The binder covers a largely basic surface of the Ribonuclease P protein component from Verrucomicrobiota: a helix rich in arginine and lysine, together with neighboring strands that expose hydrophobic side chains. Nothing here has been assayed, and all structures and effects on binding are a model's predictions.

Target: MRLSRKHSMTQRSQFHGVRKNGRSKAGRFLILSTLEDEALPHPMVGFITTRKVGKAHDRNLLRRRFRAILQRHGDELANPRRYLVTIPRRGAADASFAELEKDWLKQARRLGLLDSE

Starting antibody Fv: VH: QVQLVESGGGVVRPGRSLRLSCAASGFTFSSYSMNWVRQAPGKGLEWVAYIGDDGKFKYYRDSVKGRFTISRDDSKNTLYLQMNSLRTEDTAVYYCARINNDDPEEDFITAGMDVWGLGTTVTVSS VL: DIVMTQSPLSLSVTPGEPASISCRSSQSLLEFTGLIYLDWYLQKPGHSPQLLIYLLSKRFSGVPDRFSGSGSGTEYTLKISRVEAEDVGVYYCMQDLQTTSTFGQGTKLEIK

Co-folded model of the target and the binder:
Amino acid sequence: MRLSRKHSMTQRSQFHGVRKNGRSKAGRFLILSTLEDEALPHPMVGFITTRKVGKAHDRNLLRRRFRAILQRHGDELANPRRYLVTIPRRGAADASFAELEKDWLKQARRLGLLDSE
Amino acid sequence: QVQLVESGGGVVRPGRSLRLSCAASGFTFSSYSMNWVRQAPGKGLEWVAYIGDDGKFKYYRDSVKGRFTISRDDSKNTLYLQMNSLRTEDTAVYYCARINNDDPEEDFITAGMDVWGLGTTVTVSS
Amino acid sequence: DIVMTQSPLSLSVTPGEPASISCRSSQSLLEFTGLIYLDWYLQKPGHSPQLLIYLLSKRFSGVPDRFSGSGSGTEYTLKISRVEAEDVGVYYCMQDLQTTSTFGQGTKLEIK
């Protein structure tokens, strides 16, 4: 799946809405949060990176890595009409890409987001 | 100067309707989520309704769901509260309030009502 | 809805003395990001409310440093280290964790 600017959550109320109405699962390195919205034409993706996870460089690296994970697995979404927010936890900046991907997939499966094969 | 000015309050009988307006100035209105908060005479504060900066996410206290509608017109820098089927327990001063989005440490986090209007009074009595 | 319970409901303080106001929530206000969605407001007599503290302990711009917020679990405290005459009014805690927001019932602070 190719992510473009149209997929990016840019409004604070979108993040607030997922916080108040969504479902989430916490893994070792990240929290995955989601909210379905049948009015959406495609997934909307966002990242909340707080200062507790690292300096600005670390936070930018995490955003790039999570975007890459979403691009690899976005076509596996059973319902693509949703918001997806990835929130790194303490220690995520030191994890490998493979560790982050494994954790992301685990939380996505716990949330029932993926088509099974 | 950052300012919110409410209007549209008045005295009405139960079952009637009122529309409150909140005129915003001195800031980029379309960037802020907004609340309505009310205060009955001699009572505490009570949250009424929320609208997101995108105009899509709307939340209401249970006692007003189905009767009140929050809306915004960003081209007019105005927040609205349409109040239908008014009851005596809706009697209050109604404030509009802006939700803070300027925290330097917490990206995309909004918390705290940092600007309040002076309020407009709604009295529902027979 | 999350119920917010304040204590005391009123207090009388000698100028220069400390004051402490408690707020209890019916469930944790801790959000999964580690933030606690608890705000404090002051309503001075005849005025609109004003923000003092947001996200548990963050002092809003222009609020004197004699005001501080803290807490954990379901218990939260607003402290005023040295009460001044301008601090008179009603103090409210508010939760903003879920779709409905709720205030405590208020604590009236007066000067002896």

Binder residues are labeled HC (heavy chain) or LC (light chain), and unlabeled residues belong to the target. Numbering is sequential along each chain and follows no antibody scheme.

At the start, CDR-H2 lies along the helix from Ser13 to Asn21, while CDR-H3 reaches Arg12, Phe15 and Arg51. The light chain gathers around Arg19 and Lys20 and extends CDR-L1 onto the strands. Each step is made on, and compared with, the best variant so far, called the working design.

## Step 1: HC F57I and LC S101W

Combining HC F57I in CDR-H2 with LC S101W in CDR-L3 is computed to be unfavorable. HC Phe57 rests against Ser13, Gly17, Leu35 and Tyr83, whereas LC Ser101 only grazes Lys20. The variant cannot be placed reliably, so losing the broad ring and crowding the site with tryptophan both remain possible causes.

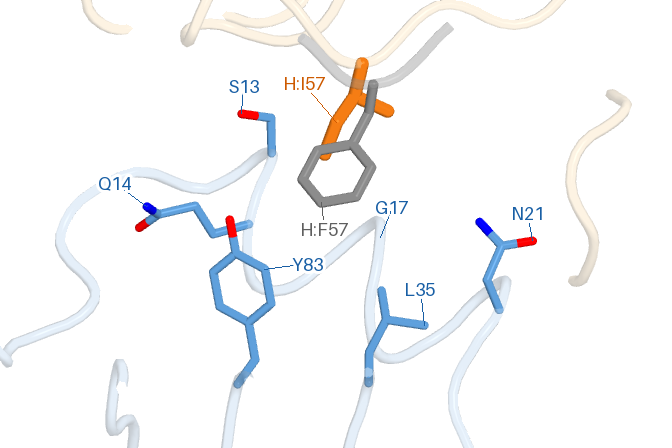
HC F57I near Ser13, Gly17, Leu35 and Tyr83, with the old side chain gray, the new one orange and target residues blue. Here and below, any dashes link polar atoms that lie close in one sampled model; the text goes by what most predictions agree on, which may be fewer bonds.

## Step 2: HC G52Q

On its own, HC G52Q in CDR-H2 is computed to be unfavorable. The glycine sits just within reach of Ser13, and the glutamine's contacts are uncertain. There may be too little room for a long side chain, or the loop may need glycine's flexibility.

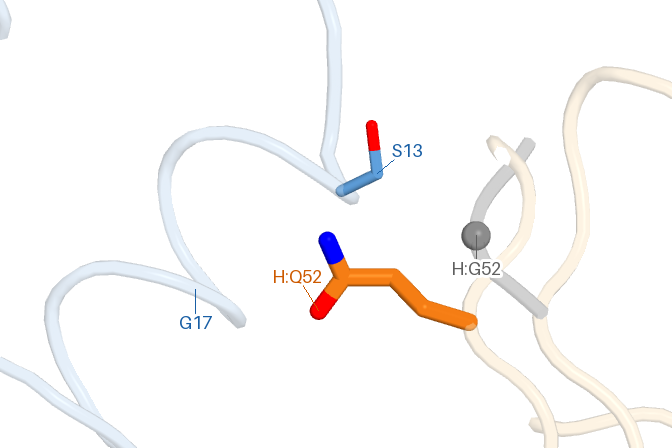
HC G52Q beside Ser13 and Gly17.

## Step 3: HC F57R and HC T110L

HC F57R, paired with HC T110L in CDR-H3, is computed to be unfavorable. The first puts a positive charge near an already basic helix, and the second replaces a small polar residue lying against Arg12. No dependable arrangement emerges to show which matters more.

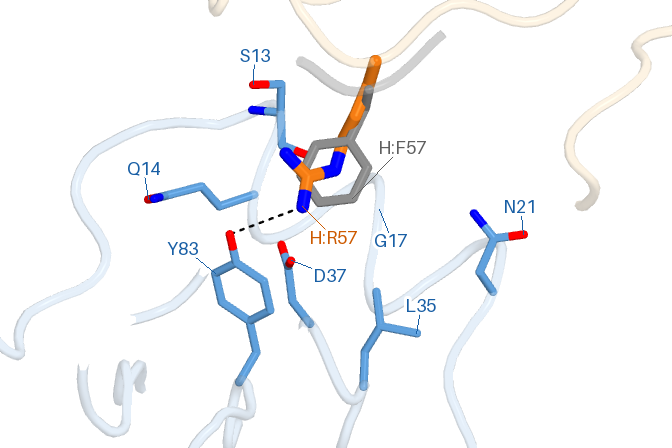
HC F57R among Ser13, Gly17, Leu35, Asp37 and Tyr83.

## Step 4: HC D53M and HC F57S

The CDR-H2 substitutions HC D53M and HC F57S are together computed to be unfavorable. HC Asp53 hydrogen-bonds to the backbone and side chain of Ser13, a role methionine is poorly equipped for, and serine offers little of phenylalanine's packing surface. Either loss could contribute, though the new contacts are unresolved.

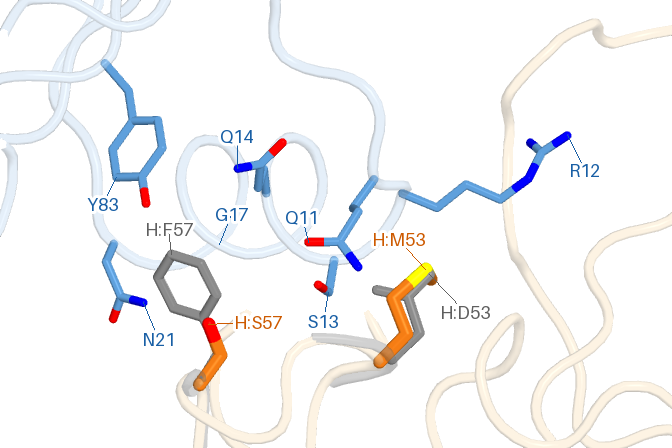
HC F57S and HC D53M, laid onto the earlier design's pose, near Arg12, Ser13, Gly17 and Tyr83.

## Step 5: HC E106Y and LC Y37W

Introducing HC E106Y in CDR-H3 and LC Y37W in CDR-L1 is computed to be favorable, and both enter the working design. HC Tyr106 packs against Thr50, which the glutamate only brushes. LC Trp37 keeps the tyrosine's contact with Arg19, and elsewhere HC Phe108 gains contact with Arg12. Added aromatic surface may help at both sites, since indole is a good partner for arginine, but neither substitution is tested alone.

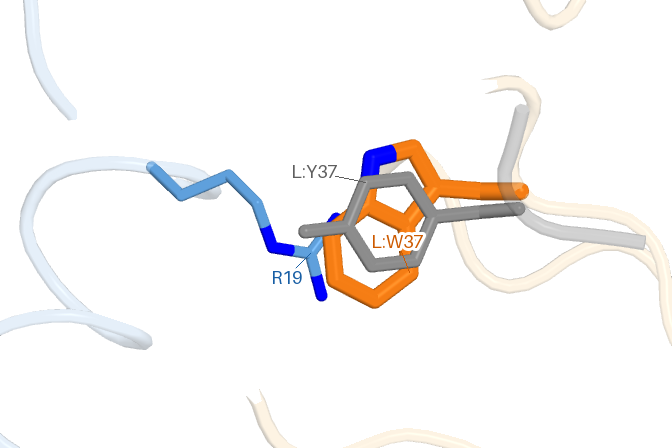
LC Y37W next to Arg19.

## Step 6: HC D53E and LC D96S

With HC D53E in CDR-H2 and LC D96S in CDR-L3, the result is computed to be strongly unfavorable. LC Asp96 forms salt bridges with Arg19 and Lys20 that serine cannot supply. Glutamate keeps the charge of HC Asp53 but may overshoot Ser13. The variant's placement is uncertain, and the cost cannot be divided between them.

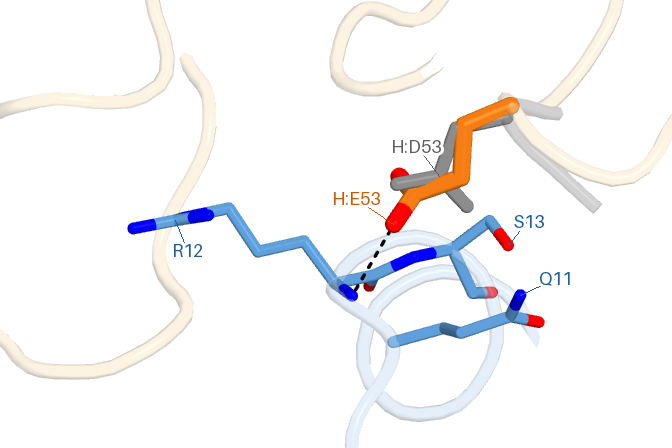
HC D53E alongside Gln11, Arg12 and Ser13.

## Step 7: HC D107G and LC E31Y

HC D107G in CDR-H3 and LC E31Y in CDR-L1 are jointly computed to be unfavorable. At this stage HC Asp107 only skims Ile48 and Thr49, while LC Glu31 lies against Arg19. Removing acids from beside a basic surface plausibly reduces attraction, although no trustworthy geometry is available to support this.

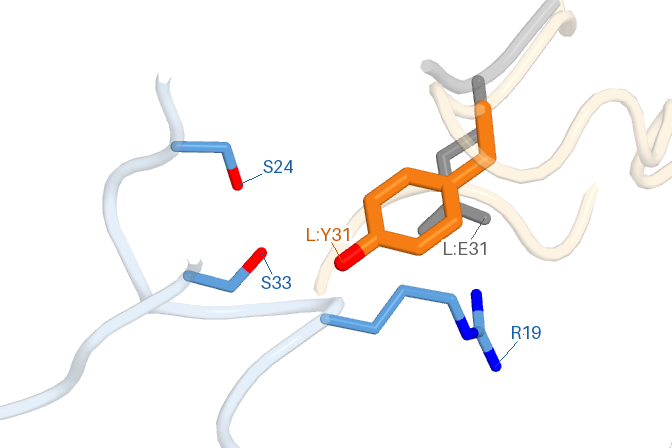
LC E31Y near Arg19, Ser24 and Ser33.

## Step 8: HC F57I and HC N101P

HC F57I returns with HC N101P in CDR-H3, and the pair is computed to be strongly unfavorable. HC Asn101 touches Arg12 and hydrogen-bonds to it through its own backbone. Proline restricts the backbone and could distort that arrangement, adding to the loss of the CDR-H2 ring. Where the variant sits is unclear.

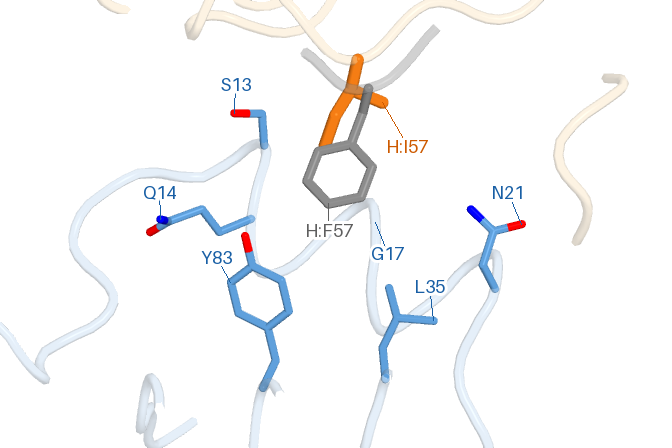
HC F57I with Ser13, Gln14, Gly17 and Tyr83.

## Step 9: HC Y59Q and HC F108E

Making HC Y59Q in CDR-H2 and HC F108E in CDR-H3 is computed to be unfavorable. HC Tyr59 packs and hydrogen-bonds with Asn21, and HC Phe108 nestles against Thr10, Arg12 and Phe15. The new contacts cannot be read with confidence, but a carboxylate is likely a poor match for the nonpolar ring of Phe15.

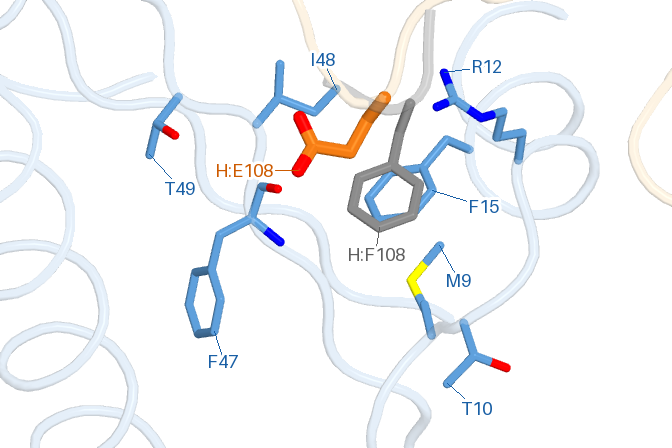
HC F108E among Thr10, Arg12, Phe15 and Phe47.

## Step 10: LC F32I

The single CDR-L1 substitution LC F32I is computed to be strongly favorable and is carried forward. Phenylalanine contacts Ser24, Ile31 and Ile87, while isoleucine gives up Ile87, keeps the others and adds Lys25 and Ala26. The compact, branched side chain appears to fit this strand surface better than a flat ring. Across the interface, HC Asp54 gains contact with Gln11 and HC Phe57 loses Leu35.

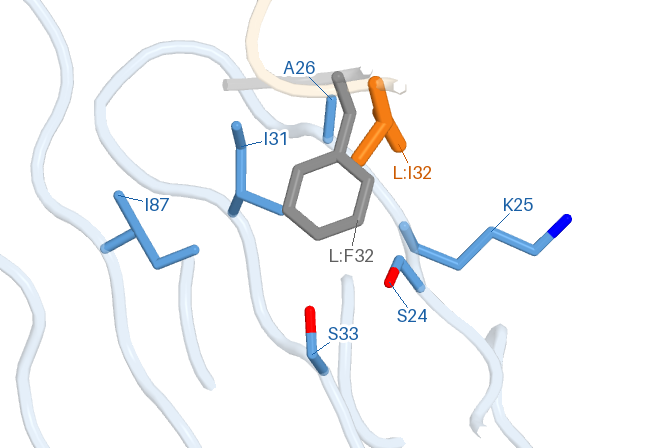
LC F32I beside Ser24, Lys25, Ala26, Ile31 and Ile87.

## Step 11: HC D54G and HC P104E

Together, HC D54G in CDR-H2 and HC P104E in CDR-H3 are computed to be strongly favorable, and both are kept. HC Gly54 loses the aspartate's hydrogen bonds to Ser13 and hardly reaches Gln11, but neighboring HC Asp53 gains a backbone hydrogen bond to Ser13 and packing on Arg12. HC Glu104 hydrogen-bonds through its backbone to Arg51, which the proline merely grazes.

HC Asp103 also gains a salt bridge with Arg12, while LC Asp96 loses its bridge to Arg19. Both substitutions loosen the backbone, which may let the loops settle better, though their separate shares are unknown.

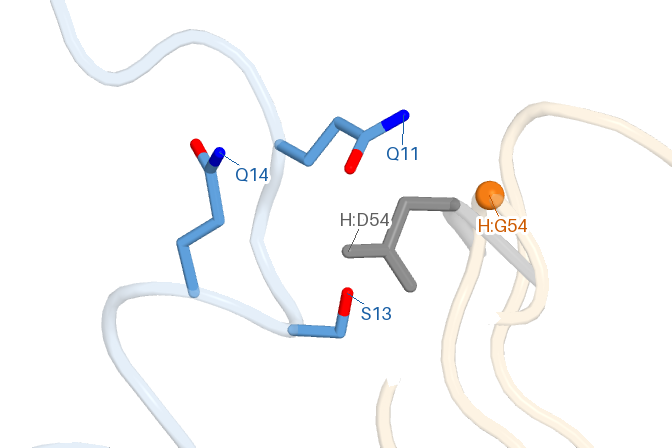
HC D54G near Gln11, Ser13 and Gln14.

## Step 12: HC E104Q

HC E104Q is computed to be about neutral, so the working design keeps its glutamate. The backbone hydrogen bond to Arg51 fades to a marginal contact. This suggests that neither that bond nor the negative charge is essential here.

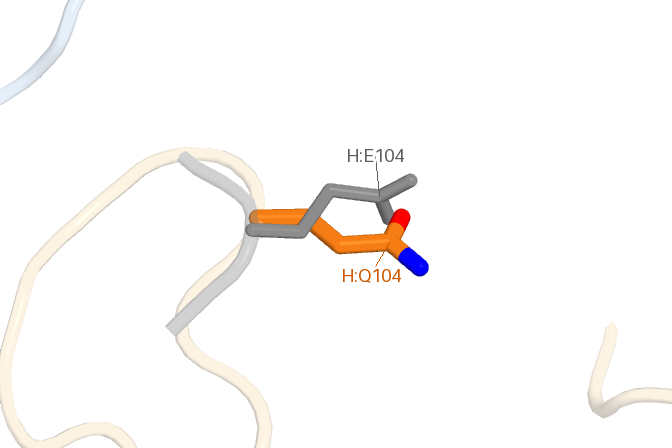
HC E104Q, with no target residue close enough to be drawn.

## Step 13: HC Y59D and HC D102E

The pairing of HC Y59D with HC D102E in CDR-H3 is computed to make little difference and is not retained. HC Tyr59 by now only skirts Gly17, Lys20 and Asn21, and aspartate is similarly peripheral. HC Glu102 loses a faint contact with Arg12. Other changes may offset one another: for example, the HC Asp103 bridge to Arg12 disappears as the LC Asp96 bridge to Arg19 returns.

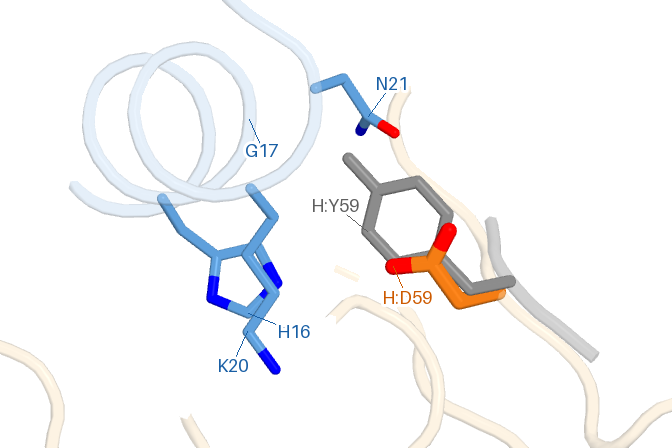
HC Y59D near His16, Gly17, Lys20 and Asn21.

## Step 14: HC Y59I and HC N101L

HC Y59I plus HC N101L is computed to be strongly unfavorable. HC Ile59 stays marginal, while HC Leu101 keeps the packing on Arg12 and adds a backbone hydrogen bond. Arg12 switches its salt bridge from HC Asp103 to HC Asp102 and loses the packing of HC Asp53, and HC Tyr106 leaves Ile48. Similar losses are tolerated in step 13, so the contacts do not explain a penalty this large.

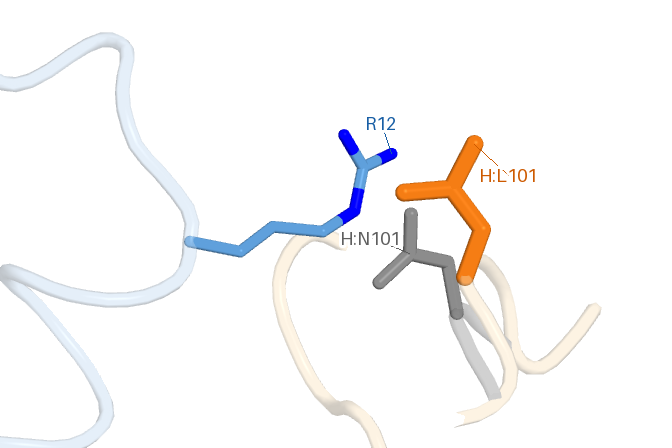
HC N101L next to Arg12.

## Step 15: LC D96T and LC S101N

In CDR-L3, LC D96T with LC S101N is computed to be roughly neutral, leaving the working design unchanged. LC Thr96 trades the salt bridge to Lys20 and backbone bond to Arg19 for a backbone bond to Lys20, and LC Asn101 makes no lasting contact. LC Leu97 and LC Gln98 lose their backbone bonds to the helix. In possible compensation, LC Glu31 forms a salt bridge with Arg19 and LC Trp37 reaches Lys20.

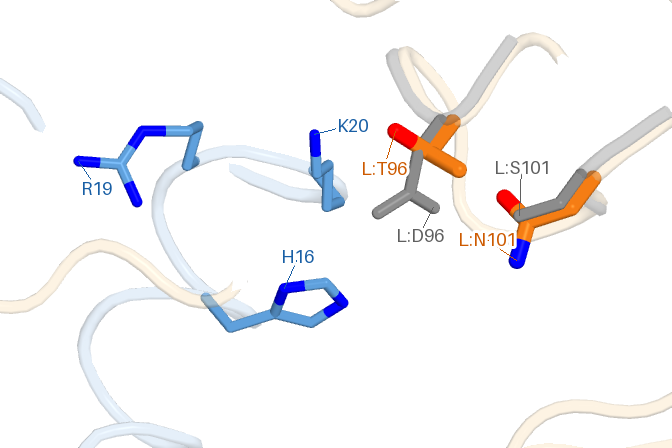
LC D96T and LC S101N with His16, Arg19 and Lys20.

## Step 16: HC F108G

Taken alone, HC F108G is computed to be unfavorable. Phenylalanine packs against Phe15, which glycine scarcely reaches. Despite some gains elsewhere, CDR-H3 also loses the HC Asp103 bridge to Arg12 and the backbone bonds from HC Glu104 to Arg51 and HC Glu105 to Thr50. The side chain probably helps position the loop as well as covering Phe15.

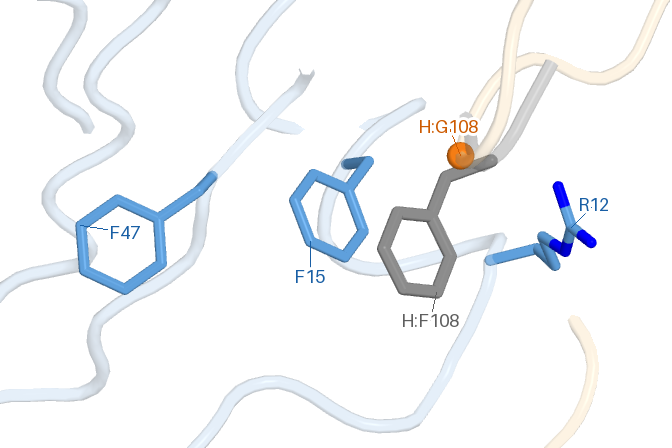
HC F108G near Arg12, Phe15 and Phe47.

## Step 17: HC D107E and HC F108L

The adjacent substitutions HC D107E and HC F108L are computed to be about neutral and are not adopted. HC Asp107 now hydrogen-bonds to Thr49 and forms a salt bridge with Arg63, and glutamate preserves these interactions. Leucine still covers Phe15 and also meets Arg12, although HC Tyr106 loses Ile48 and HC Thr110 loses Arg12 and His16. An acid followed by a sizable hydrophobic residue seems sufficient here.

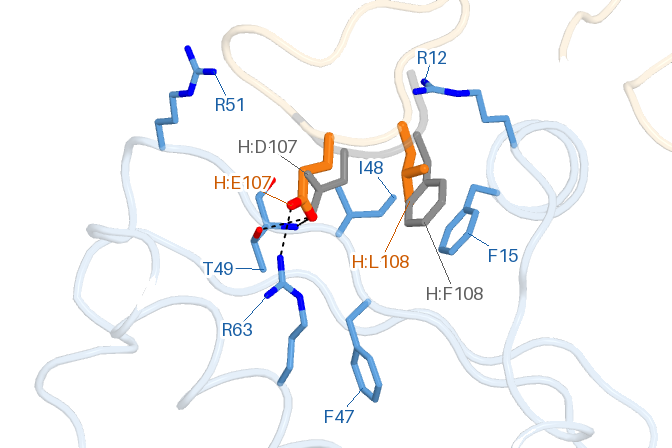
HC D107E and HC F108L among Arg12, Phe15, Thr49 and Arg63.

## The best design and what the target wants

The best variant is the working design from step 11, which carries HC D54G, HC P104E, HC E106Y, LC F32I and LC Y37W. Relative to the start it is computed to be strongly favorable, and its interface is predicted with confidence.

Final design: VH: QVQLVESGGGVVRPGRSLRLSCAASGFTFSSYSMNWVRQAPGKGLEWVAYIGDGGKFKYYRDSVKGRFTISRDDSKNTLYLQMNSLRTEDTAVYYCARINNDDEEYDFITAGMDVWGLGTTVTVSS VL: DIVMTQSPLSLSVTPGEPASISCRSSQSLLEITGLIWLDWYLQKPGHSPQLLIYLLSKRFSGVPDRFSGSGSGTEYTLKISRVEAEDVGVYYCMQDLQTTSTFGQGTKLEIK

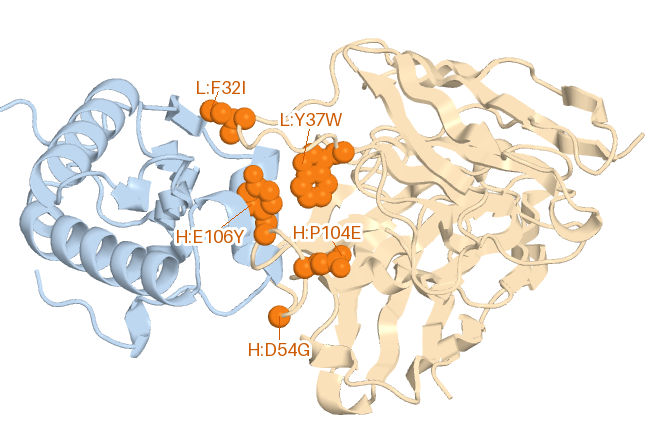
The whole final complex, with the target pale blue, the binder pale orange and side chains that differ from the start as orange spheres.

In CDR-H2, the predictions favor keeping HC Asp53 to hydrogen-bond with Arg12 and Ser13, and the ring of HC Phe57 across Ser13, Gln14, Gly17 and Tyr83. Every variant replacing either is unfavorable, though always with another substitution present. HC Gly54 and HC Glu104 are favored as a pair, and glutamine serves about equally at the latter position.

In CDR-H3, they favor an acidic loop with hydrophobic anchors. HC Asp103, HC Glu105 and HC Asp107 pair with Arg12, Lys52 and Arg63, respectively, while HC Tyr106 covers Ile48 and Thr50. HC position 108 wants a substantial nonpolar side chain on Phe15, either phenylalanine or apparently leucine.

On the light chain, the clearest predicted preference is isoleucine over phenylalanine at LC position 32, against Ser24 through Ala26 and Ile31. LC Trp37, LC Glu31 and CDR-L3 surround Arg19 and Lys20, with some freedom in which acid supplies a salt bridge.

The predictions argue against stripping away the side chain of HC Phe108 or placing glutamine at HC position 52. On the less direct evidence of paired substitutions, they also discourage proline or leucine in place of HC Asn101, an acid facing Phe15, and removing HC Asp107 and LC Glu31 together.